# Antibody edits against a Streptomyces peptidoglycan binding-like domain-containing protein

Target (residues written without a prefix): MTELQERLLRIPDVYRDGSTSGSYDPTLTAAVARFQLWYGIRGDETGVYGNDTRLALESRTAPGAG

Starting antibody Fv (heavy chain H: and light chain L:, each numbered sequentially): VH: EVQLVQSGAEVKKPGDSLKISCKGSGYTFTSGFIGWVRQKPGKGLEWMGIIQPYDGLTRYSPSSLGQVSISVDKSISTAYLQWSSLKASDTAMYYCARYGVKKKKGGGISQLRYWGQGTLVTVSS VL: QSVLTQPPSVSAAPGQKVTISCSGSNSNIDLDYVSWYQQLPETAPKLLIYEDSKRASGIPDRFSGSKSGTSATLGITGLQTGDEADYYCGTFDSTIAAGVFGTGTKVTVL

A model of the two together, with the target as the first chain:
Amino acid sequence: MTELQERLLRIPDVYRDGSTSGSYDPTLTAAVARFQLWYGIRGDETGVYGNDTRLALESRTAPGAG
Amino acid sequence: EVQLVQSGAEVKKPGDSLKISCKGSGYTFTSGFIGWVRQKPGKGLEWMGIIQPYDGLTRYSPSSLGQVSISVDKSISTAYLQWSSLKASDTAMYYCARYGVKKKKGGGISQLRYWGQGTLVTVSS
Amino acid sequence: QSVLTQPPSVSAAPGQKVTISCSGSNSNIDLDYVSWYQQLPETAPKLLIYEDSKRASGIPDRFSGSKSGTSATLGITGLQTGDEADYYCGTFDSTIAAGVFGTGTKVTVL
Repeated sequence: MTELQERLLRIPDVYRDGSTSGSYDPTLTAAVARFQLWYGIRGDETGVYGNDTRLALESRTAPGAG
Repeated sequence: EVQLVQSGAEVKKPGDSLKISCKGSGYTFTSGFIGWVRQKPGKGLEWMGIIQPYDGLTRYSPSSLGQVSISVDKSISTAYLQWSSLKASDTAMYYCARYGVKKKKGGGISQLRYWGQGTLVTVSS
Repeated sequence: QSVLTQPPSVSAAPGQKVTISCSGSNSNIDLDYVSWYQQLPETAPKLLIYEDSKRASGIPDRFSGSKSGTSATLGITGLQTGDEADYYCGTFDSTIAAGVFGTGTKVTVL
């Protein structure tokens, strides 16, 4: 959970009101949906951090973060 | 049941400001995304930008960035497209549209499923 | 800047078939879902095909979509005068993180 939030904070303009709280709140849901739309993530439910979203997010953030 | 109703046609002069609206109904306004699409006279569809009403965060096409502003007022379920200074080249039909929201595994968001009726903006000197 | 290229026009007699190509790149069509939109004269666009090949509600099965690599295709069989419209492909481009439309194709029924 916290790793998801930390990685999303590195993506420009996706998680602007974000935190590393460890909670999957509506702000995080909106950020995940935004990331999925902007970067063409096809395999997951909208706003849900699934495998396709995780792989895309990990590939777009620094290797040492992962 | 989902409806997007846009404000009426506008006739303006170069340099005028303008704000046109797109009111959504029949769904939870803060879920999903609203896009704006331009169509100049006799030309094709041009993607302008997108907003997520939940927090108002926007993304613009390269040609729209710095030329228009997209915003929402969640309290009245309305999205806006706004110019501070119109140009004759802004003469076009402007559509708002809502992206489909996928509730099942195995699909993303990529289609403009519901469209407003359009707002014709005419800018003439 | 990414542009999806379509033929400007296609035409055929009633009952015939037409196909409309949509050429893009590995940052858009190859990567993301393609949608097709129909715009009848003087009307707003309408979603025709989504997720490359799925028909929107109420769209007859004589409309079909397919995708191969960086190209997508809309097929219309049993062409009718009511099909005279402009047709656009659309998708997202991952390089600019923005939507893109095709250049549009006018279908004429002879």

All structures and changes in binding here are computed predictions, and none has been confirmed by measurement.

## Trial 1: H:D55G + H:K102H

Is H:D55G + H:K102H predicted to hold the target more tightly than the starting design?

Result: Seemingly not; its grip loosens. CDR-H2 loses a negative charge and CDR-H3 trades lysine for histidine. Neither design has a reliable pose, so contacts cannot explain the decline.

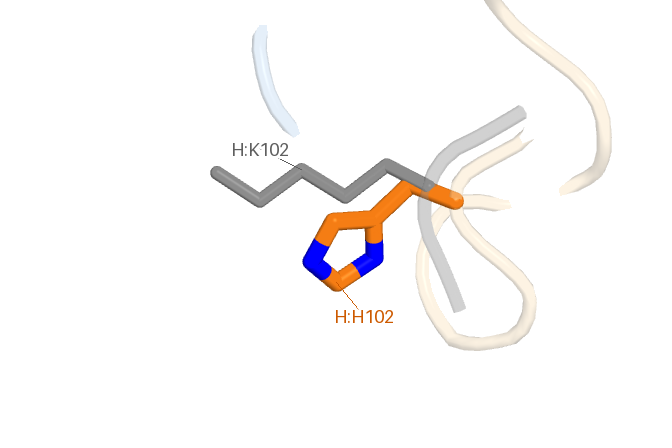
H:K102H, with the old binder laid onto the new pose and the old side chain gray, the new one orange and no target residue (otherwise blue) close enough to draw. Here and below, any dashes link polar atoms that lie close in one sampled model; the text follows the consensus of the predictions, so the two can differ.

## Trial 2: H:Y54N + H:G108A

Would H:Y54N + H:G108A hurt the predicted grip?

Result: Yes, it would weaken binding. A small amide replaces an aromatic ring in CDR-H2, and CDR-H3 gives up a flexible glycine. The pose remains uncertain, as does the cause.

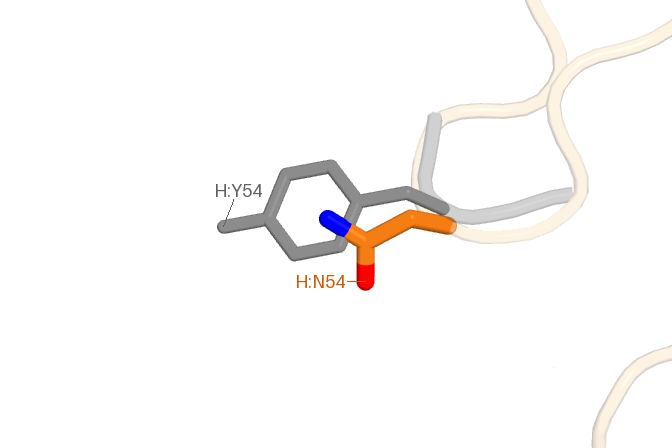
H:Y54N, with the old binder laid onto the new pose and no target residue in drawing range.

## Trial 3: H:Y54N + H:Y99V

Is H:Y54N + H:Y99V an improvement or a regression in predicted binding?

Result: A regression. CDR-H2 and CDR-H3 each lose a tyrosine, and no dependable pose emerges. H:Y54N is shared with the previous trial but never tested alone.

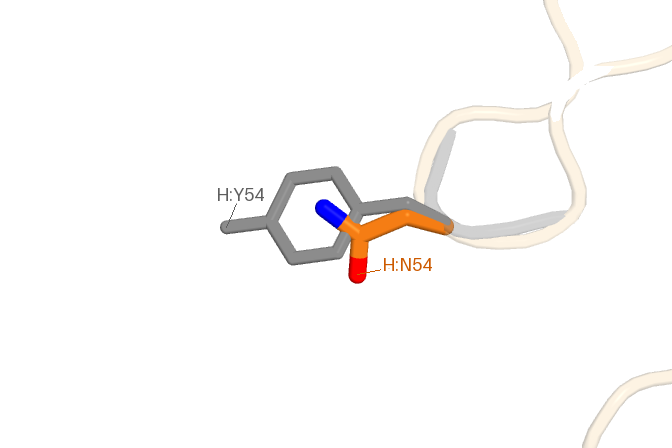
H:Y54N, with the old binder laid onto the new pose and no target residue near enough to show.

## Trial 4: H:Y54L + H:I109V

What binding outcome is expected for H:Y54L + H:I109V?

Result: Likely comparable to the starting design, which remains the best design so far. Both positions, in CDR-H2 and CDR-H3, take smaller hydrophobic side chains. With placement still uncertain, this tolerance says little about an interface.

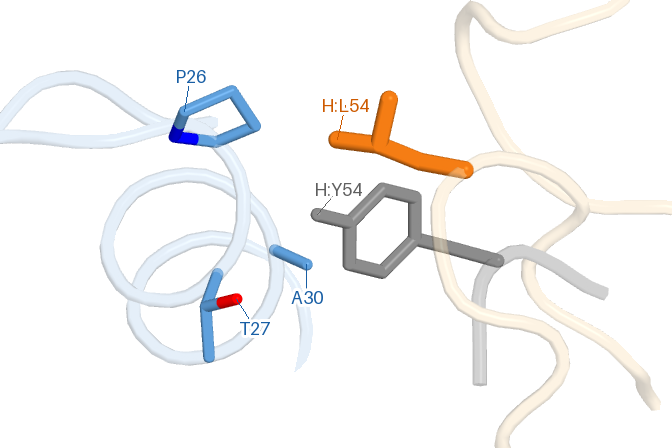
H:Y54L beside target P26, T27 and A30.

## Trial 5: H:F33L + H:D55W

Is H:F33L + H:D55W predicted to bind less well than the best design so far?

Result: Yes, less well. CDR-H1 loses an aromatic ring, while a bulky one replaces the acid in CDR-H2. There are no trustworthy contacts to explain the loss.

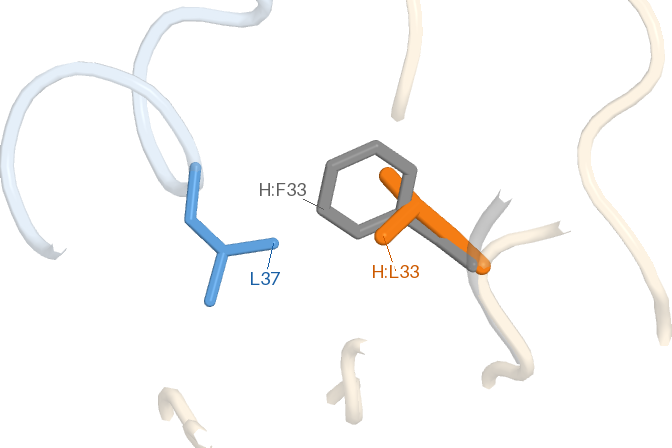
H:F33L near target L37, with the old binder laid onto the new pose.

## Trial 6: H:G56S + H:L57M + L:A97K

Does H:G56S + H:L57M + L:A97K hold the target more tightly in the prediction?

Result: Seemingly yes, and all three edits are carried forward. A credible pose now appears. In CDR-H2, H:S56 grazes R16, and H:M57 rests against D13, R16, R34 and W38. In CDR-L3, L:K97 lies against W38 and Y39.

Flexible methionine may fit this mixed charged and aromatic patch better than branched leucine, and lysine's long hydrocarbon stem can cover rings that alanine might not reach. No edit can be credited individually.

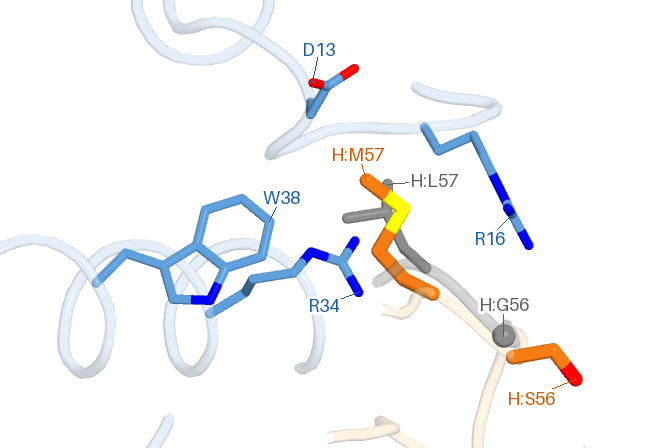
H:L57M and H:G56S with target D13, R16, R34 and W38.

## Trial 7: H:D55F + L:D52E

Would H:D55F + L:D52E hurt the modelled grip?

Result: Yes, severely. In the best design so far, H:D55 forms a salt bridge with R34 and a backbone hydrogen bond to R16, while L:D52 in CDR-L2 pairs with R42. The variant has no reliable pose. Phenylalanine cannot balance arginine's charge, which may explain the loss, though the longer glutamate could also contribute.

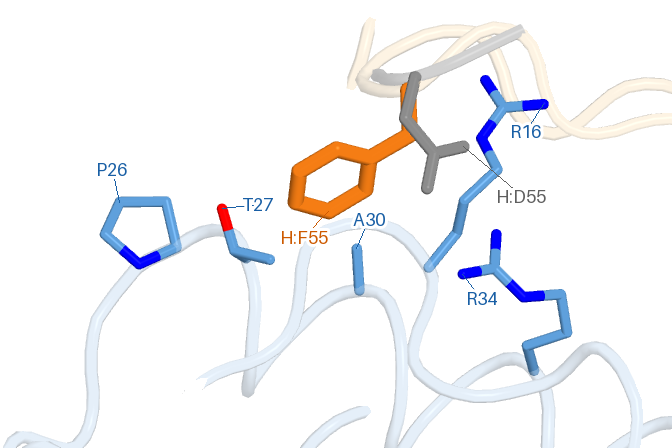
H:D55F laid onto the earlier design's pose, near target R16, P26, T27, A30 and R34.

## Trial 8: H:F33Y + L:Y33F

In predicted binding, is H:F33Y + L:Y33F an improvement or a regression?

Result: A regression. H:F33 sits against A33, R34 and L37 on a target helix, and L:Y33 in CDR-L1 leans on R42. Adding a hydroxyl to the first and removing it from the second leaves the pose uncertain. The largely nonpolar patch under H:F33 may have no place for a polar tip, but either edit could be responsible.

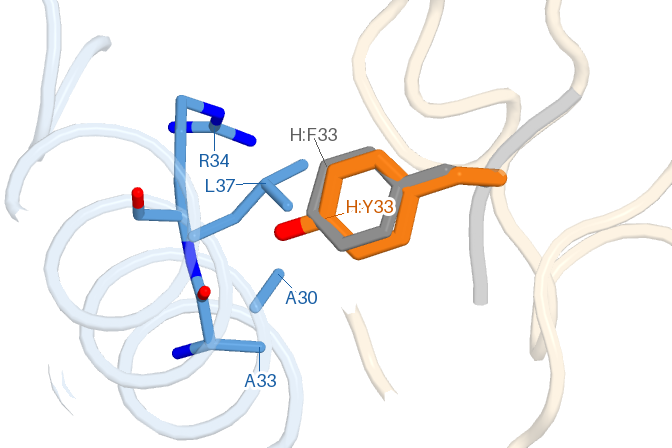
H:F33Y with target A30, A33, R34 and L37.

## Trial 9: H:Y54N + H:D55Y + L:F92L

How is H:Y54N + H:D55Y + L:F92L expected to bind relative to the best design so far?

Result: Likely much worse. H:Y54 covers P26, T27 and A30 and hydrogen-bonds to T27, including its backbone. H:D55 pairs with R34, and L:F92 in CDR-L3 nestles against L37 and W38. Shrinking both aromatic residues while removing the charge plausibly undermines all these sites, and the variant cannot be placed reliably.

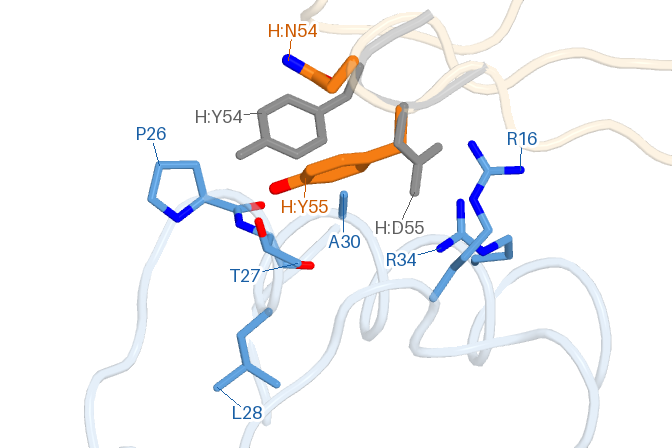
H:Y54N and H:D55Y laid onto the earlier design's pose, near target R16, P26, T27, A30 and R34.

## Trial 10: H:M57E + L:Y33H

Is H:M57E + L:Y33H predicted to bind less well?

Result: Yes, far less well, and the pose becomes unreliable. Glutamate might seem suited to R16 and R34, but H:M57 also touches acidic D13 and aromatic W38, which may favor a neutral chain. Histidine also offers R42 a smaller ring than L:Y33 does.

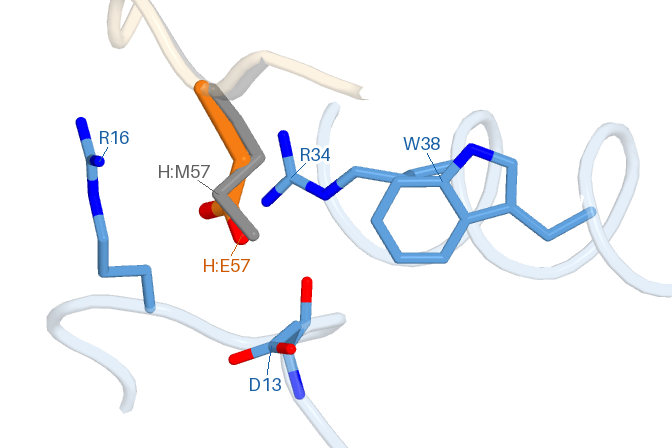
H:M57E laid onto the earlier design's pose, among target D13, R16, R34 and W38.

## Trial 11: H:G32A + L:S94G

Is H:G32A + L:S94G predicted to hold on more tightly?

Result: Seemingly yes, and both edits are kept. Position H:32 in CDR-H1 makes no lasting target contact before or after, and L:94 in CDR-L3 gives up a faint touch on W38.

Elsewhere, H:K102 and H:I109 now meet R42, and H:K104 gains a backbone hydrogen bond to E45. L:D32 loses its contacts with G40 and R42, and L:D52 its salt bridge to R42. Altered loop flexibility may shift this part of the grip toward CDR-H3.

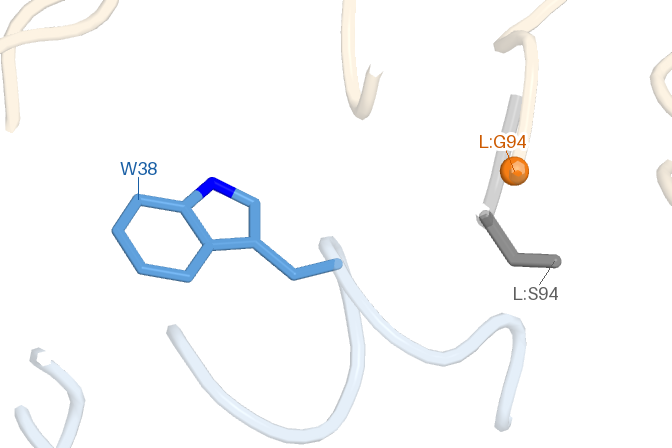
L:S94G near target W38.

## Trial 12: L:I29S + L:A98T

Would L:I29S + L:A98T hurt the predicted grip?

Result: No, it would improve it greatly, and both edits are carried forward. Neither position, in CDR-L1 and CDR-L3 respectively, touches the target consistently before or after, and H:Q52 even loses its packing against A30. Contacts do not explain the gain; the new hydroxyl-bearing residues may influence loop shape.

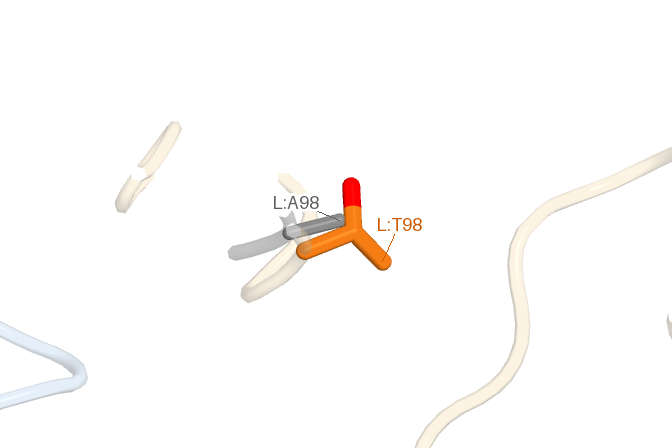
L:A98T, with no target residue close enough to draw.

## Trial 13: H:Q52N + H:Y54F + H:M57R

Is H:Q52N + H:Y54F + H:M57R a predicted improvement or regression?

Result: A large regression, with no dependable pose. H:Q52 hydrogen-bonds to R34 and the backbone of A30, which the shorter asparagine may not reach. Phenylalanine lacks the hydroxyl that H:Y54 can offer T27. Arginine in place of H:M57 would bring positive charge near R16 and R34. Any of these CDR-H2 changes could contribute.

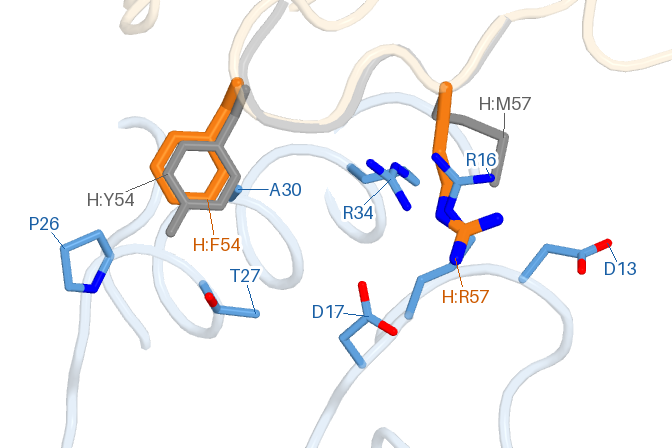
H:M57R and H:Y54F laid onto the earlier design's pose, near target D13, R16, P26, T27, A30 and R34.

## Trial 14: H:R59G + H:V101R + L:F92E

What binding outcome is expected for H:R59G + H:V101R + L:F92E?

Result: Likely heavily impaired. H:R59 in CDR-H2 rests on W38, H:V101 in CDR-H3 on T46, and L:F92 on L37 and W38. The edits remove the first side chain, enlarge the second and put an acid beside nonpolar residues. Disrupted packing may be why the pose is no longer reliable.

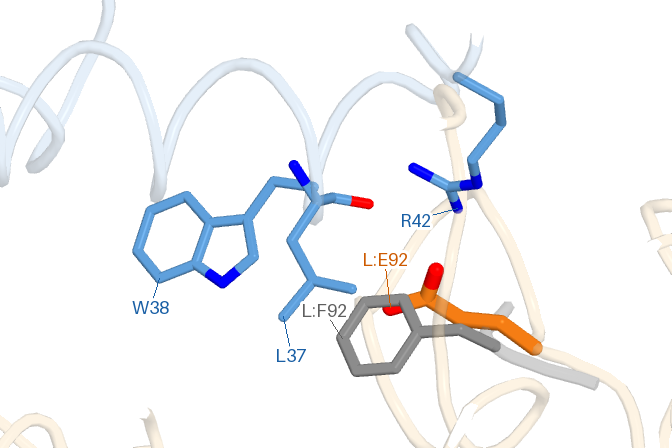
L:F92E laid onto the earlier design's pose, near target L37, W38 and R42.

## Trial 15: H:Y54V + H:R59E + H:S110R

Is H:Y54V + H:R59E + H:S110R predicted to bind less well than the best design so far?

Result: Yes, less well. H:V54 keeps contact with A30 but loses P26 and T27, and H:E59 only brushes W38. H:M57 loses D13, and H:I109 loses L37 and T46.

There are gains too. Where serine scarcely reaches L37, H:R110 in CDR-H3 packs against it and hydrogen-bonds to the backbone of L37 and W38. H:I109 picks up G40, and L:E51 meets R42. These apparently do not offset the losses.

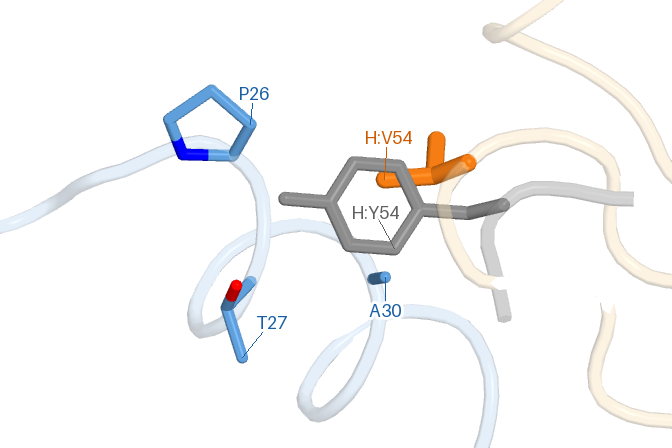
H:Y54V with target P26, T27 and A30.

## The best design overall

The design from trial 12 is predicted to bind far better than the start, with a confidently modelled interface. It carries H:G32A + H:G56S + H:L57M + L:I29S + L:S94G + L:A97K + L:A98T.

Final sequence: VH: EVQLVQSGAEVKKPGDSLKISCKGSGYTFTSAFIGWVRQKPGKGLEWMGIIQPYDSMTRYSPSSLGQVSISVDKSISTAYLQWSSLKASDTAMYYCARYGVKKKKGGGISQLRYWGQGTLVTVSS VL: QSVLTQPPSVSAAPGQKVTISCSGSNSNSDLDYVSWYQQLPETAPKLLIYEDSKRASGIPDRFSGSKSGTSATLGITGLQTGDEADYYCGTFDGTIKTGVFGTGTKVTVL

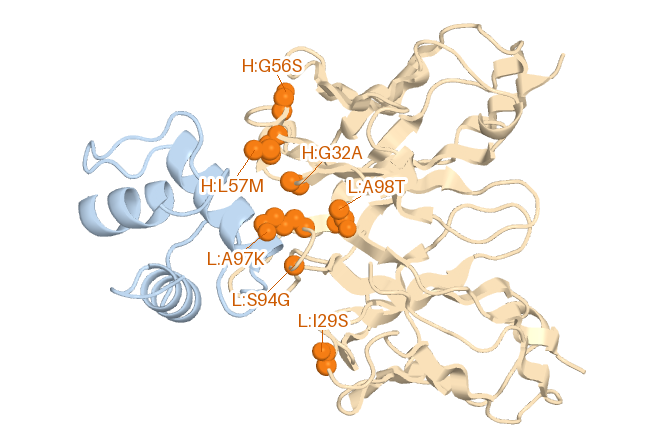
The whole final complex, with the target pale blue, the binder pale orange and side chains that differ from the start as orange spheres.

## What this target wants from a binder

Along the target's helical surface, the predictions favor aromatic cover with well-placed hydrogen bonds: tyrosine at H:54 over P26, T27 and A30, glutamine at H:52 reaching A30 and R34, and phenylalanine at H:33 and L:92 around L37. They favor aspartate at H:55, which finally pairs with both R16 and R34, and neutral, flexible methionine at H:57. The long side chains of H:R59 and L:K97 help enclose W38.

On the target loop from R42 to T46, the favored design places hydrophobic H:V101 and H:I109 against T46 and L:Y33 against R42. H:K102 and H:K104 add backbone hydrogen bonds to T46 and E45, respectively. Positions outside the contact surface also merit testing, since the largest predicted gain comes from L:I29S + L:A98T.

The predictions argue against removing the acid at H:55, putting either charge at H:57, shrinking H:R59, or altering the aromatic residues that meet the target in this pose. Because every trial combines edits, each single-position preference remains an inference.